# Mutating a nanobody against a bacterial acylphosphatase

The target is a bacterial acylphosphatase, a small enzyme that hydrolyses acyl phosphates.

Target sequence: MEAEKENGQVRLTIHVAGRVQGVFFRESARRKAIELGLTGYARNELDGSVTLEVEGNVQQAKHFLDWCRKGPPLARVQQVIYRVAPSRQEFIGFVVQ

The site is a face of beta strands, including His15, Gln78, Ile81 and Arg83, with neighbouring loops. All structures and binding changes here come from computational modelling, not measurement.

Starting nanobody: DVQLVESGGGLVQAGGSLGLSCAASGTISDLNIMGWYRQAPGKQREMVATSYSGGYTNYADSAKGRFTISRDNAKNTVYLQMNSLKPEDTAVYYCNYYGLGPDYTIGKYWGQGTQVTVSS

The two are predicted to dock like this:
């Protein structure tokens, strides 16, 4: 991840499964994204998972991904899949959906 | 684009079994989730079982111990074996595909559904 984006701007598309809805995951993700200077969104899916996308500095995006592997205290994250791409600068702020 | 073809629905007596199949074709991501949802009349669509391309599986509480999801990655096909069927399992069963594409694309596709009817 780090070596791919030396100019520092990436987009992460993240899917998180487990006990991740109804545990403040999306709001905690919003707070974490703001802390890390990232923009994007978090969305609940019908199967109980959460989709997240973030854009920003590659190092901060990596920290965000690492946070997603644990989530907030009540979460039980069981699976994370993700994809990295160059940022398209599509997001303003971070929206909980 | 991804196309989904379901098969295997039908009428079965309570206590019986049915196997559902869903084949995906088109531009299939290596990072995908395929699964089965169902919708009974007047109810919201609900997850039954999902299978991640990497092997992780997830089941609704109502399905645990009775239903088994499996997949054949070479055929991009998922299967749902439903045993010990109950009248409350009666619903239209939909195949779903969710994929993380390499081009910023999150692909979400539904099959047209297959009716499962469990008579008492």
């Amino acid at each position: 991840m780090e070596a791919e984006k030396e100019n520092g701007q990436v987009r992460l598309t993240i899917h998180v499964a487990g006990r991740v809805q109804g545990v403040f995951f999306r709001e905690s993700a919003r707070r974490k994204a703001i802390e890390l200077g990232l923009t994007g969104y978090a969305r609940n899916e019908l199967d109980g998972s959460v989709t997240l996308e973030v854009e920003g500095n590659v190092q901060q995006a990596k920290h965000f991904l690492d946070w997603c592997r644990k989530g907030p205290p009540l979460a039980r994250v069981q699976q994370v899949i993700y994809r990295v791409a160059p940022s398209r600068q599509e997001f303003i702020g971070f929206v909980v959906q | 684009d991804v196309q989904l073809v379901e098969s295997g629905g039908g009428l079965v007596q309570a206590g019986g079994s049915l196997g559902l199949s869903c084949a995906a074709s088109g531009t299939i991501s290596d990072l995908n989730i395929m699964g089965w949802y169902r919708q009974a009349p007047g109810k919201q669509r609900e997850m039954v079982a999902t299978s991640y391309s990497g092997g992780y599986t997830n089941y609704a509480d109502s399905a645990k111990g009775r239903f088994t999801i499996s997949r054949d990655n070479a055929k991009n096909t998922v299967y749902l074996q439903m045993n010990s069927l109950k009248p409350e399992d009666t619903a239209v069963y939909y195949c779903n595909y969710y994929g993380l594409g390499p081009d910023y694309t999150i692909g979400k596709y539904w099959g047209q559904g297959t009716q499962v009817t469990v008579s008492s």

Numbering is sequential along each chain. Every candidate mutates the parent sequence, the best nanobody so far, and is compared with it.

## Tyr98Gly

Is binding enhanced by Tyr98Gly? No, predicted binding is greatly diminished. In CDR3, Tyr98 lies against target His15 and hydrogen-bonds to Thr51, and glycine keeps neither contact. The binder's Tyr104 also shifts toward Thr51, leaving target Ala85, Pro86 and Arg88.

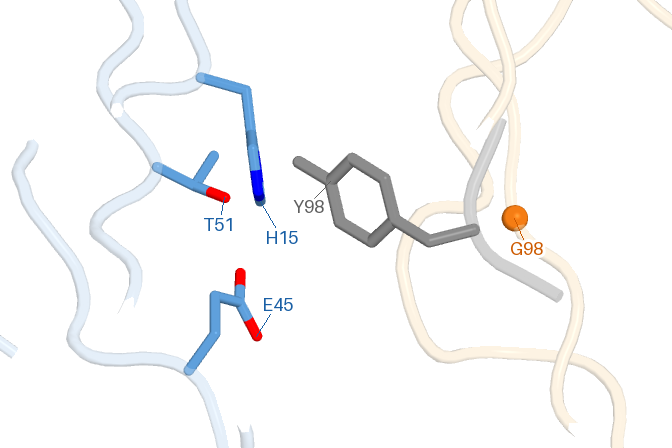
Tyr98Gly beside target His15, Glu45 and Thr51, with the old side chain gray, the new orange and the target blue. Throughout, dashed lines are the polar contacts of just the one model drawn; the description keeps to bonds found in a majority of the models.

## Pro102Glu

How would Pro102Glu change engagement with the target? It strengthens modelled engagement. This CDR3 proline only grazes target Arg83, whereas glutamate rests against it and forms a salt bridge, a likely source of the gain. Glu102 joins the parent sequence.

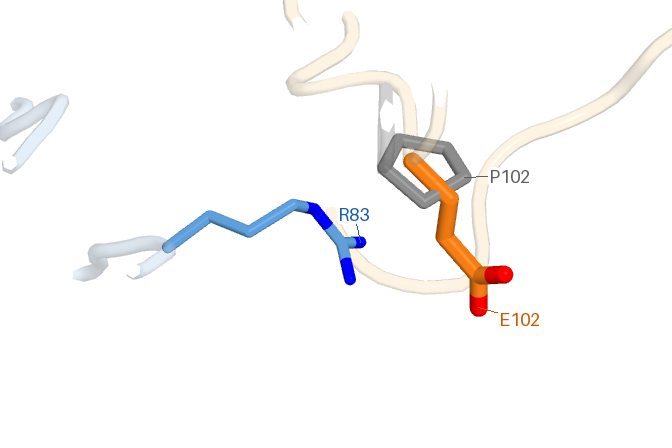
Pro102Glu beside target Arg83.

## Tyr56Gly and Tyr104Gly

Does binding rise after Tyr56Gly with Tyr104Gly? No, it is predicted to fall steeply. Tyr56 in CDR2 covers target Gln78 and Gln79, hydrogen-bonding to the former, while Tyr104 in CDR3 covers Ala85, Pro86 and Arg88. Without both rings the nanobody has no reliable placement, and we cannot apportion the loss.

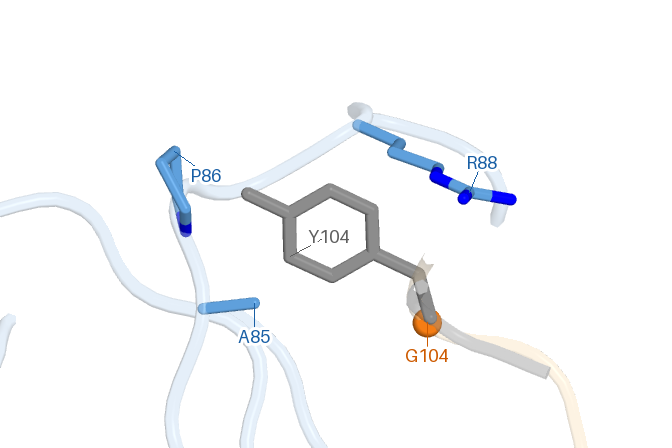
Tyr104Gly, overlaid on the earlier pose, near target Ala85, Pro86 and Arg88.

## Tyr56Leu and Gly101Thr

Could you say whether Tyr56Leu with Gly101Thr is favourable? It is computed to be very unfavourable. Leucine lacks the flat ring that meets the target's glutamines, and threonine may constrain CDR3 where Gly101's backbone hydrogen-bonds to target Arg83. The pose is uncertain, and either mutation could be responsible.

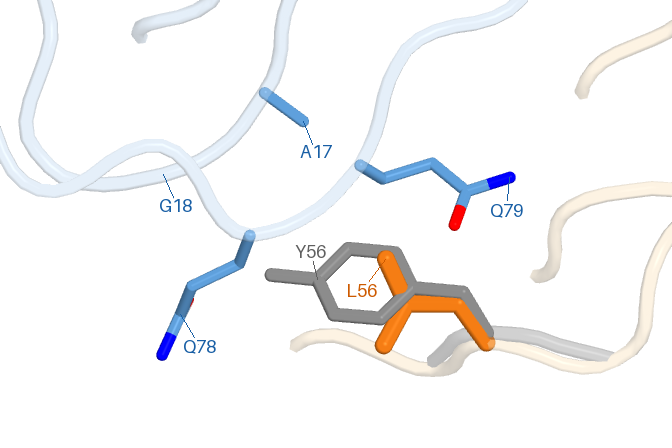
Tyr56Leu, overlaid on the earlier pose, near target Ala17, Gly18, Gln78 and Gln79.

## Glu102Pro and Tyr104Gly

Is binding worse or better with Glu102Pro and Tyr104Gly? Much worse, the model predicts. Proline surrenders the salt bridge to target Arg83. Glycine gives up the packing on Ala85, Pro86 and Arg88, making a backbone hydrogen bond to target Thr13 instead. New contacts elsewhere apparently cannot compensate.

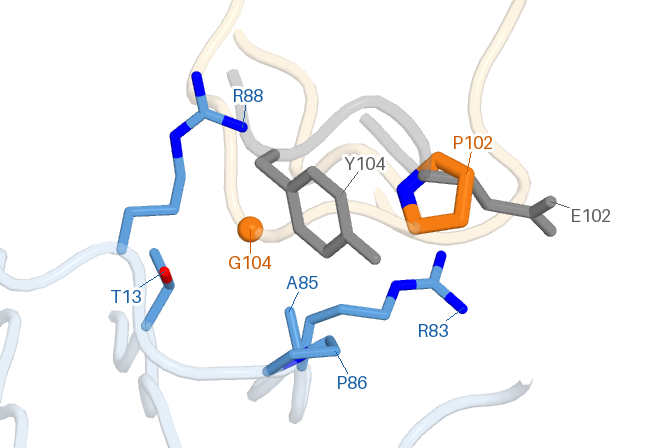
Tyr104Gly and Glu102Pro near target Thr13, Arg83, Ala85, Pro86 and Arg88.

## Leu31Ala and Tyr104Phe

Do Leu31Ala and Tyr104Phe disrupt association? Yes, predicted association is severely disrupted. Alanine shortens the CDR1 side chain that leans on target Arg83, and phenylalanine removes Tyr104's hydroxyl. With no trustworthy pose and two mutations, we cannot single out the hydroxyl.

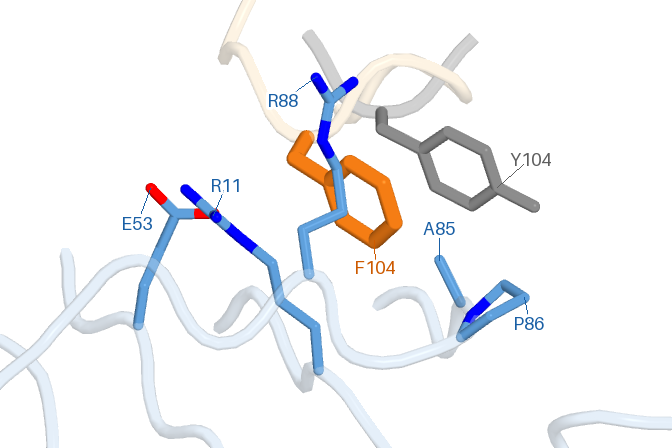
Tyr104Phe near target Arg11, Glu53, Ala85, Pro86 and Arg88.

## Tyr104Thr

Does Tyr104Thr enhance binding? No, it sharply diminishes computed binding. Threonine only brushes target Arg88, where tyrosine spans Ala85, Pro86 and Arg88. This mutation stands alone, so we can infer that the position needs a larger side chain.

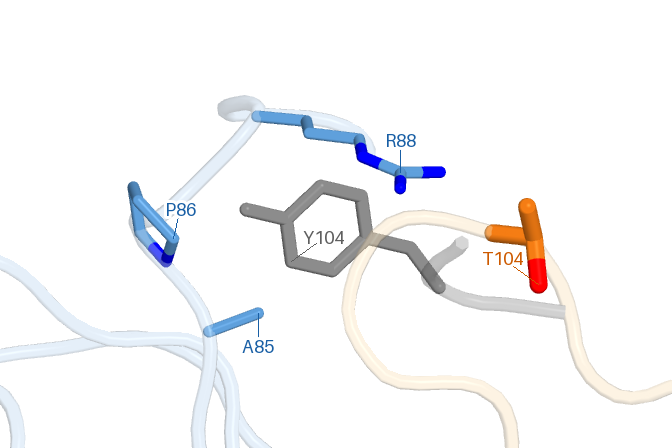
Tyr104Thr near target Ala85, Pro86 and Arg88.

## Asp30Ser

What does Asp30Ser do to engagement? It weakens it greatly in the model. Neutral serine cannot keep this CDR1 aspartate's salt bridge to target Arg83, and the binder's Gly101 loses its hydrogen bond there too. Glu102 alone seems insufficient to hold the arginine.

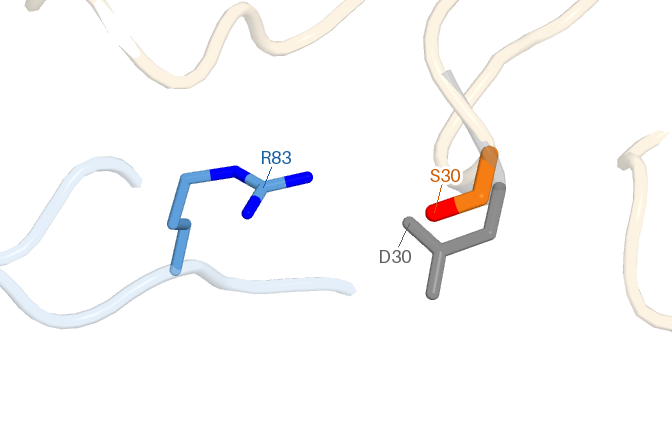
Asp30Ser beside target Arg83.

## Tyr56Gln

Does binding rise with Tyr56Gln? No, the prediction is a steep fall. Glutamine could in principle hydrogen-bond to target Gln78 as tyrosine does, yet no dependable pose emerges. Perhaps the ring's packing on Gln78 and Gln79 matters more.

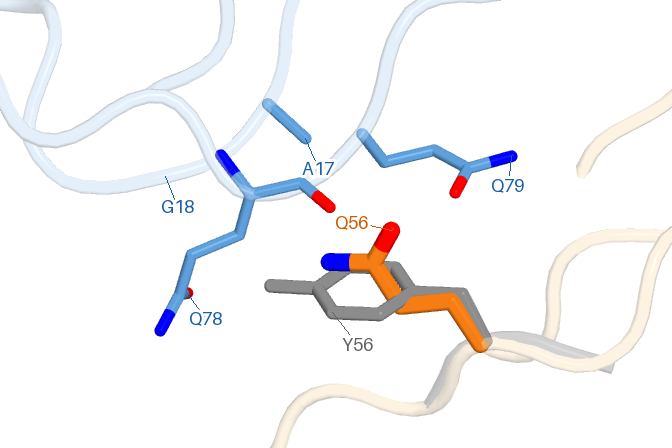
Tyr56Gln, overlaid on the earlier pose, near target Ala17, Gly18, Gln78 and Gln79.

## Ser29Gln

Is Ser29Gln a favourable change? No, it is predicted to be unfavourable. Ser29 in CDR1 hydrogen-bonds to target Arg83, while the longer glutamine finds no lasting partner. The binder's Gly101 also loses its bond to Arg83, suggesting that these contacts are interdependent.

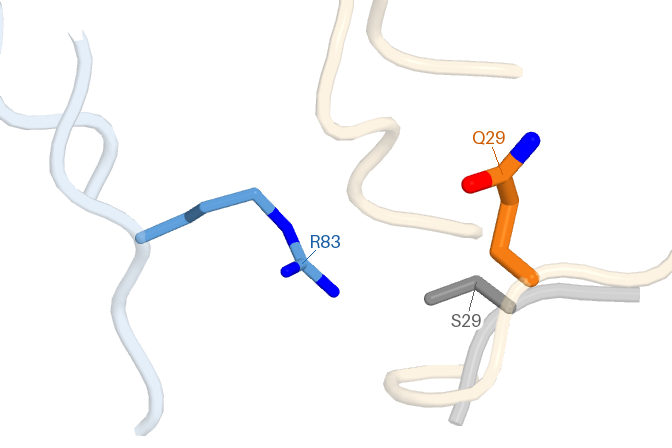
Ser29Gln beside target Arg83.

## Leu31Ile and Tyr98Glu

Do Leu31Ile and Tyr98Glu make binding worse or better? Far worse, by prediction. Isoleucine reshapes the side chain touching target Arg83, and glutamate replaces the ring on His15 with a charge near target Glu45. The complex cannot be placed with confidence, so the cause stays open.

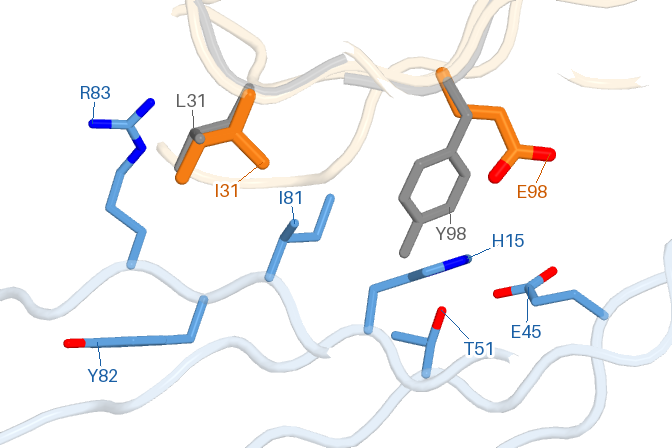
Leu31Ile and Tyr98Glu, overlaid on the earlier pose, near target His15, Glu45, Thr51, Ile81, Tyr82 and Arg83.

## Tyr52Phe

Does Tyr52Phe disrupt association? Yes, modelled association suffers badly. Tyr52 in CDR2 hydrogen-bonds to target His15 and nestles against His15, Ala17, Gln79 and Ile81. Phenylalanine lacks only the hydroxyl, yet the pose becomes uncertain, which points to that hydrogen bond.

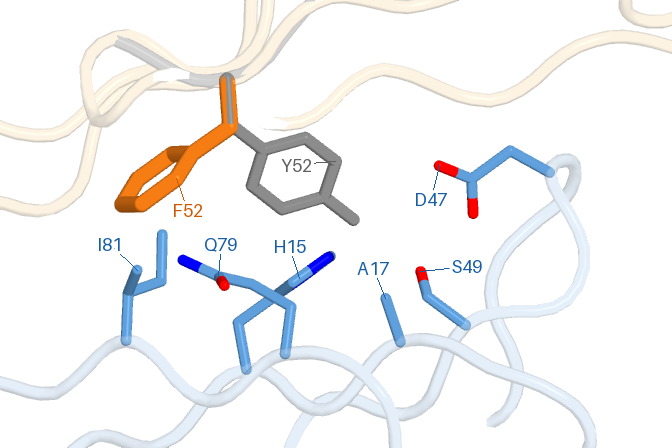
Tyr52Phe, overlaid on the earlier pose, near target His15, Ala17, Asp47, Ser49, Gln79 and Ile81.

## Tyr98Leu and Glu102Pro

Is binding enhanced by Tyr98Leu with Glu102Pro? No, it is expected to be greatly diminished. Leucine scarcely reaches target His15 and loses the bond to Thr51. Proline touches target Arg83 without a salt bridge, and the binder's Ser29 and Gly101 lose their bonds to it. Both mutations may contribute.

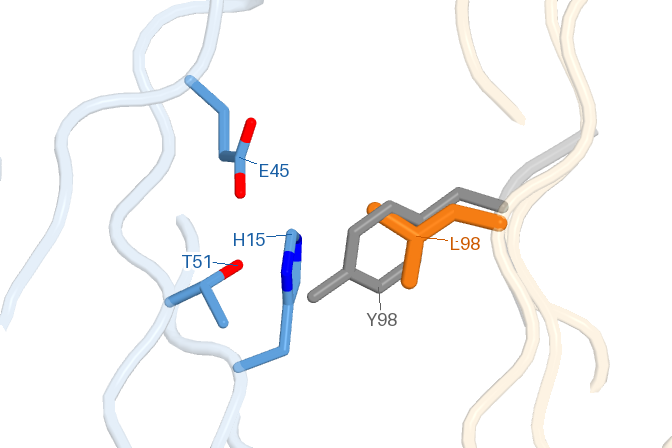
Tyr98Leu near target His15, Glu45 and Thr51.

## Tyr56Phe

How would Tyr56Phe change engagement? It leaves predicted engagement about the same. Phenylalanine drops the hydrogen bond to target Gln78 but still covers Gln78 and Gln79. Set beside Tyr56Gln, this suggests that the ring is what counts. The parent sequence keeps tyrosine.

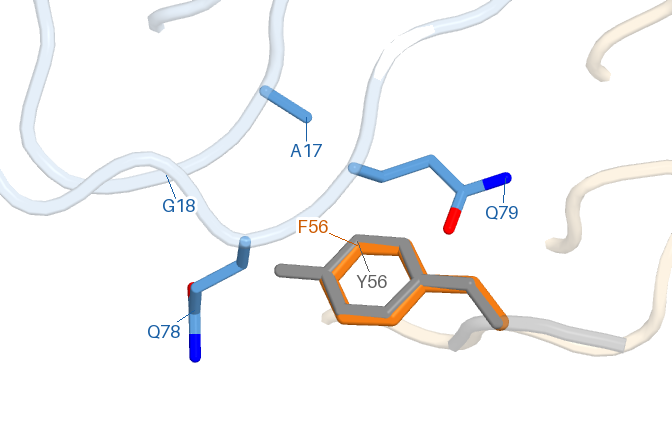
Tyr56Phe near target Ala17, Gly18, Gln78 and Gln79.

## Leu31Asp

Does binding rise after Leu31Asp? No, computed binding drops sharply. Another acid near target Arg83 might seem attractive, but leucine supplies nonpolar packing there, and aspartate yields no reliable pose. Burying a charge beside the binder's Asp30 may be costly.

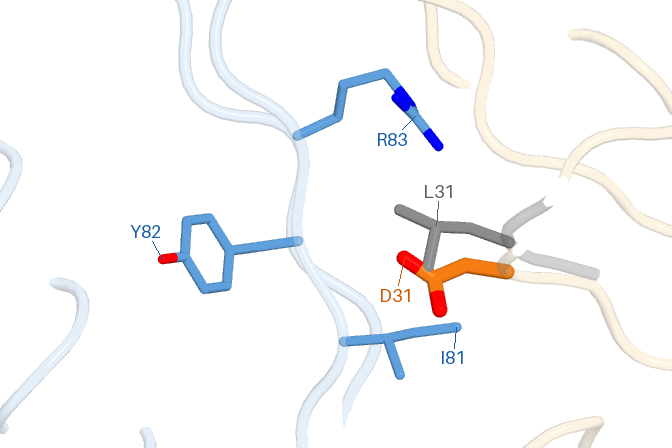
Leu31Asp near target Ile81, Tyr82 and Arg83.

## Tyr52Arg

Would you call Tyr52Arg favourable? The model finds it highly unfavourable, and cannot settle on a pose. Arginine can donate hydrogen bonds, but its flexible, charged chain probably cannot reproduce tyrosine's fit against target His15, Ala17, Gln79 and Ile81.

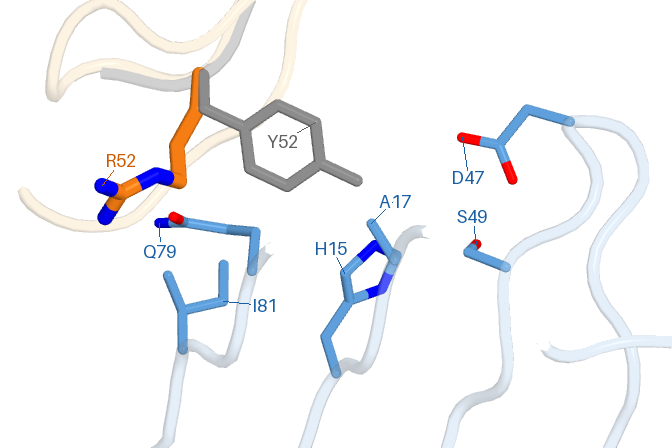
Tyr52Arg, overlaid on the earlier pose, near target His15, Ala17, Asp47, Ser49, Gln79 and Ile81.

## Tyr104Trp

Is binding worse or better with Tyr104Trp? Worse, in the prediction. Tryptophan keeps the contacts with target Ala85, Pro86 and Arg88, adding Arg11 and a hydrogen bond to Pro86's backbone. The binder's Tyr37 leaves target Asp47, but the contacts do not clearly explain the decline.

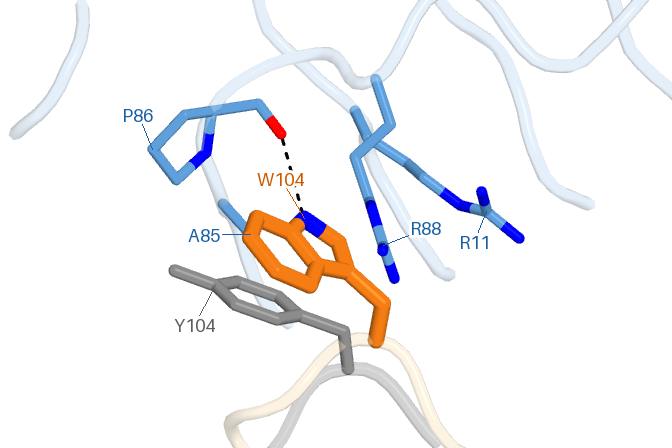
Tyr104Trp near target Arg11, Ala85, Pro86 and Arg88.

## Tyr98Phe and Lys108Arg

Do Tyr98Phe and Lys108Arg disrupt association? No, they are predicted to promote it. Phenylalanine stays on target His15 without the bond to Thr51. Arginine in CDR3, like lysine, forms a salt bridge with target Glu45 while lying near the like-charged Arg43. The binder's Tyr56 gains packing on target Ala17, and its Ile106 on target Glu53. Neither mutation can be credited alone, and both are kept.

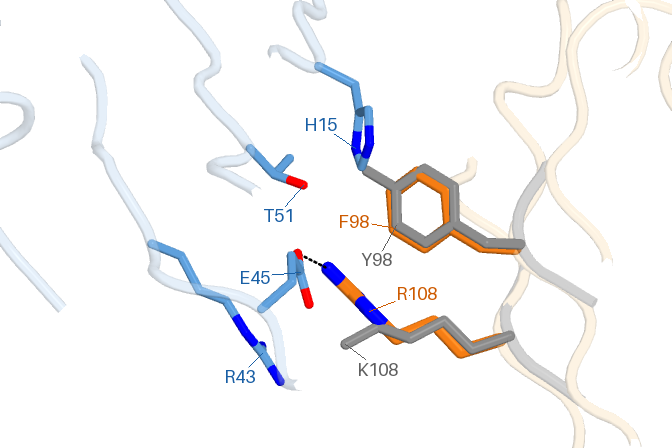
Tyr98Phe and Lys108Arg near target His15, Arg43, Glu45 and Thr51.

## What this target wants from a binder

The best design carries Pro102Glu, Tyr98Phe and Lys108Arg, with a confidently modelled interface and better predicted binding than the start.

Final sequence: DVQLVESGGGLVQAGGSLGLSCAASGTISDLNIMGWYRQAPGKQREMVATSYSGGYTNYADSAKGRFTISRDNAKNTVYLQMNSLKPEDTAVYYCNYFGLGEDYTIGRYWGQGTQVTVSS

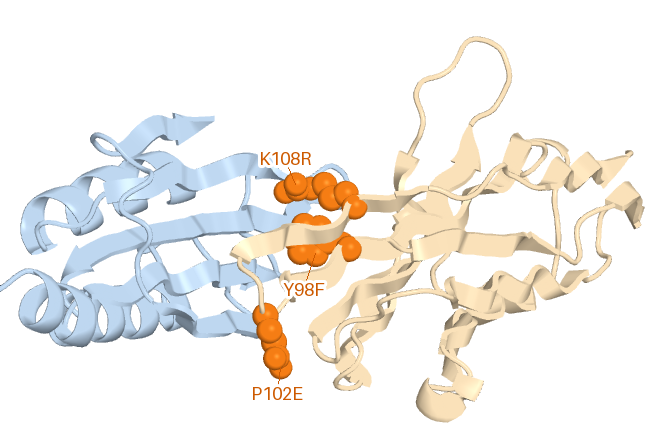
The final complex, with the target pale blue, the binder pale orange and side chains that differ from the start as orange spheres.

Around target Arg83, the predictions favor acids at binder positions 30 and 102, a small hydrogen-bonding serine at 29 and a nonpolar leucine at 31.

They also favor aromatic rings across the site. Binder position 52 appears to need tyrosine, hydroxyl included, against target His15. At 56, over the target's glutamines, phenylalanine serves about as well as tyrosine. Position 98 suits a ring on His15, with phenylalanine accepted alongside Arg108, which pairs with target Glu45. At 104, tyrosine fares best against the target's Ala85, Pro86 and Arg88.

The predictions argue against replacing these rings with small, aliphatic or charged side chains, neutralising Asp30, lengthening Ser29 or putting an acid at 31. Extra contacts alone, as Trp104 shows, need not improve predicted binding.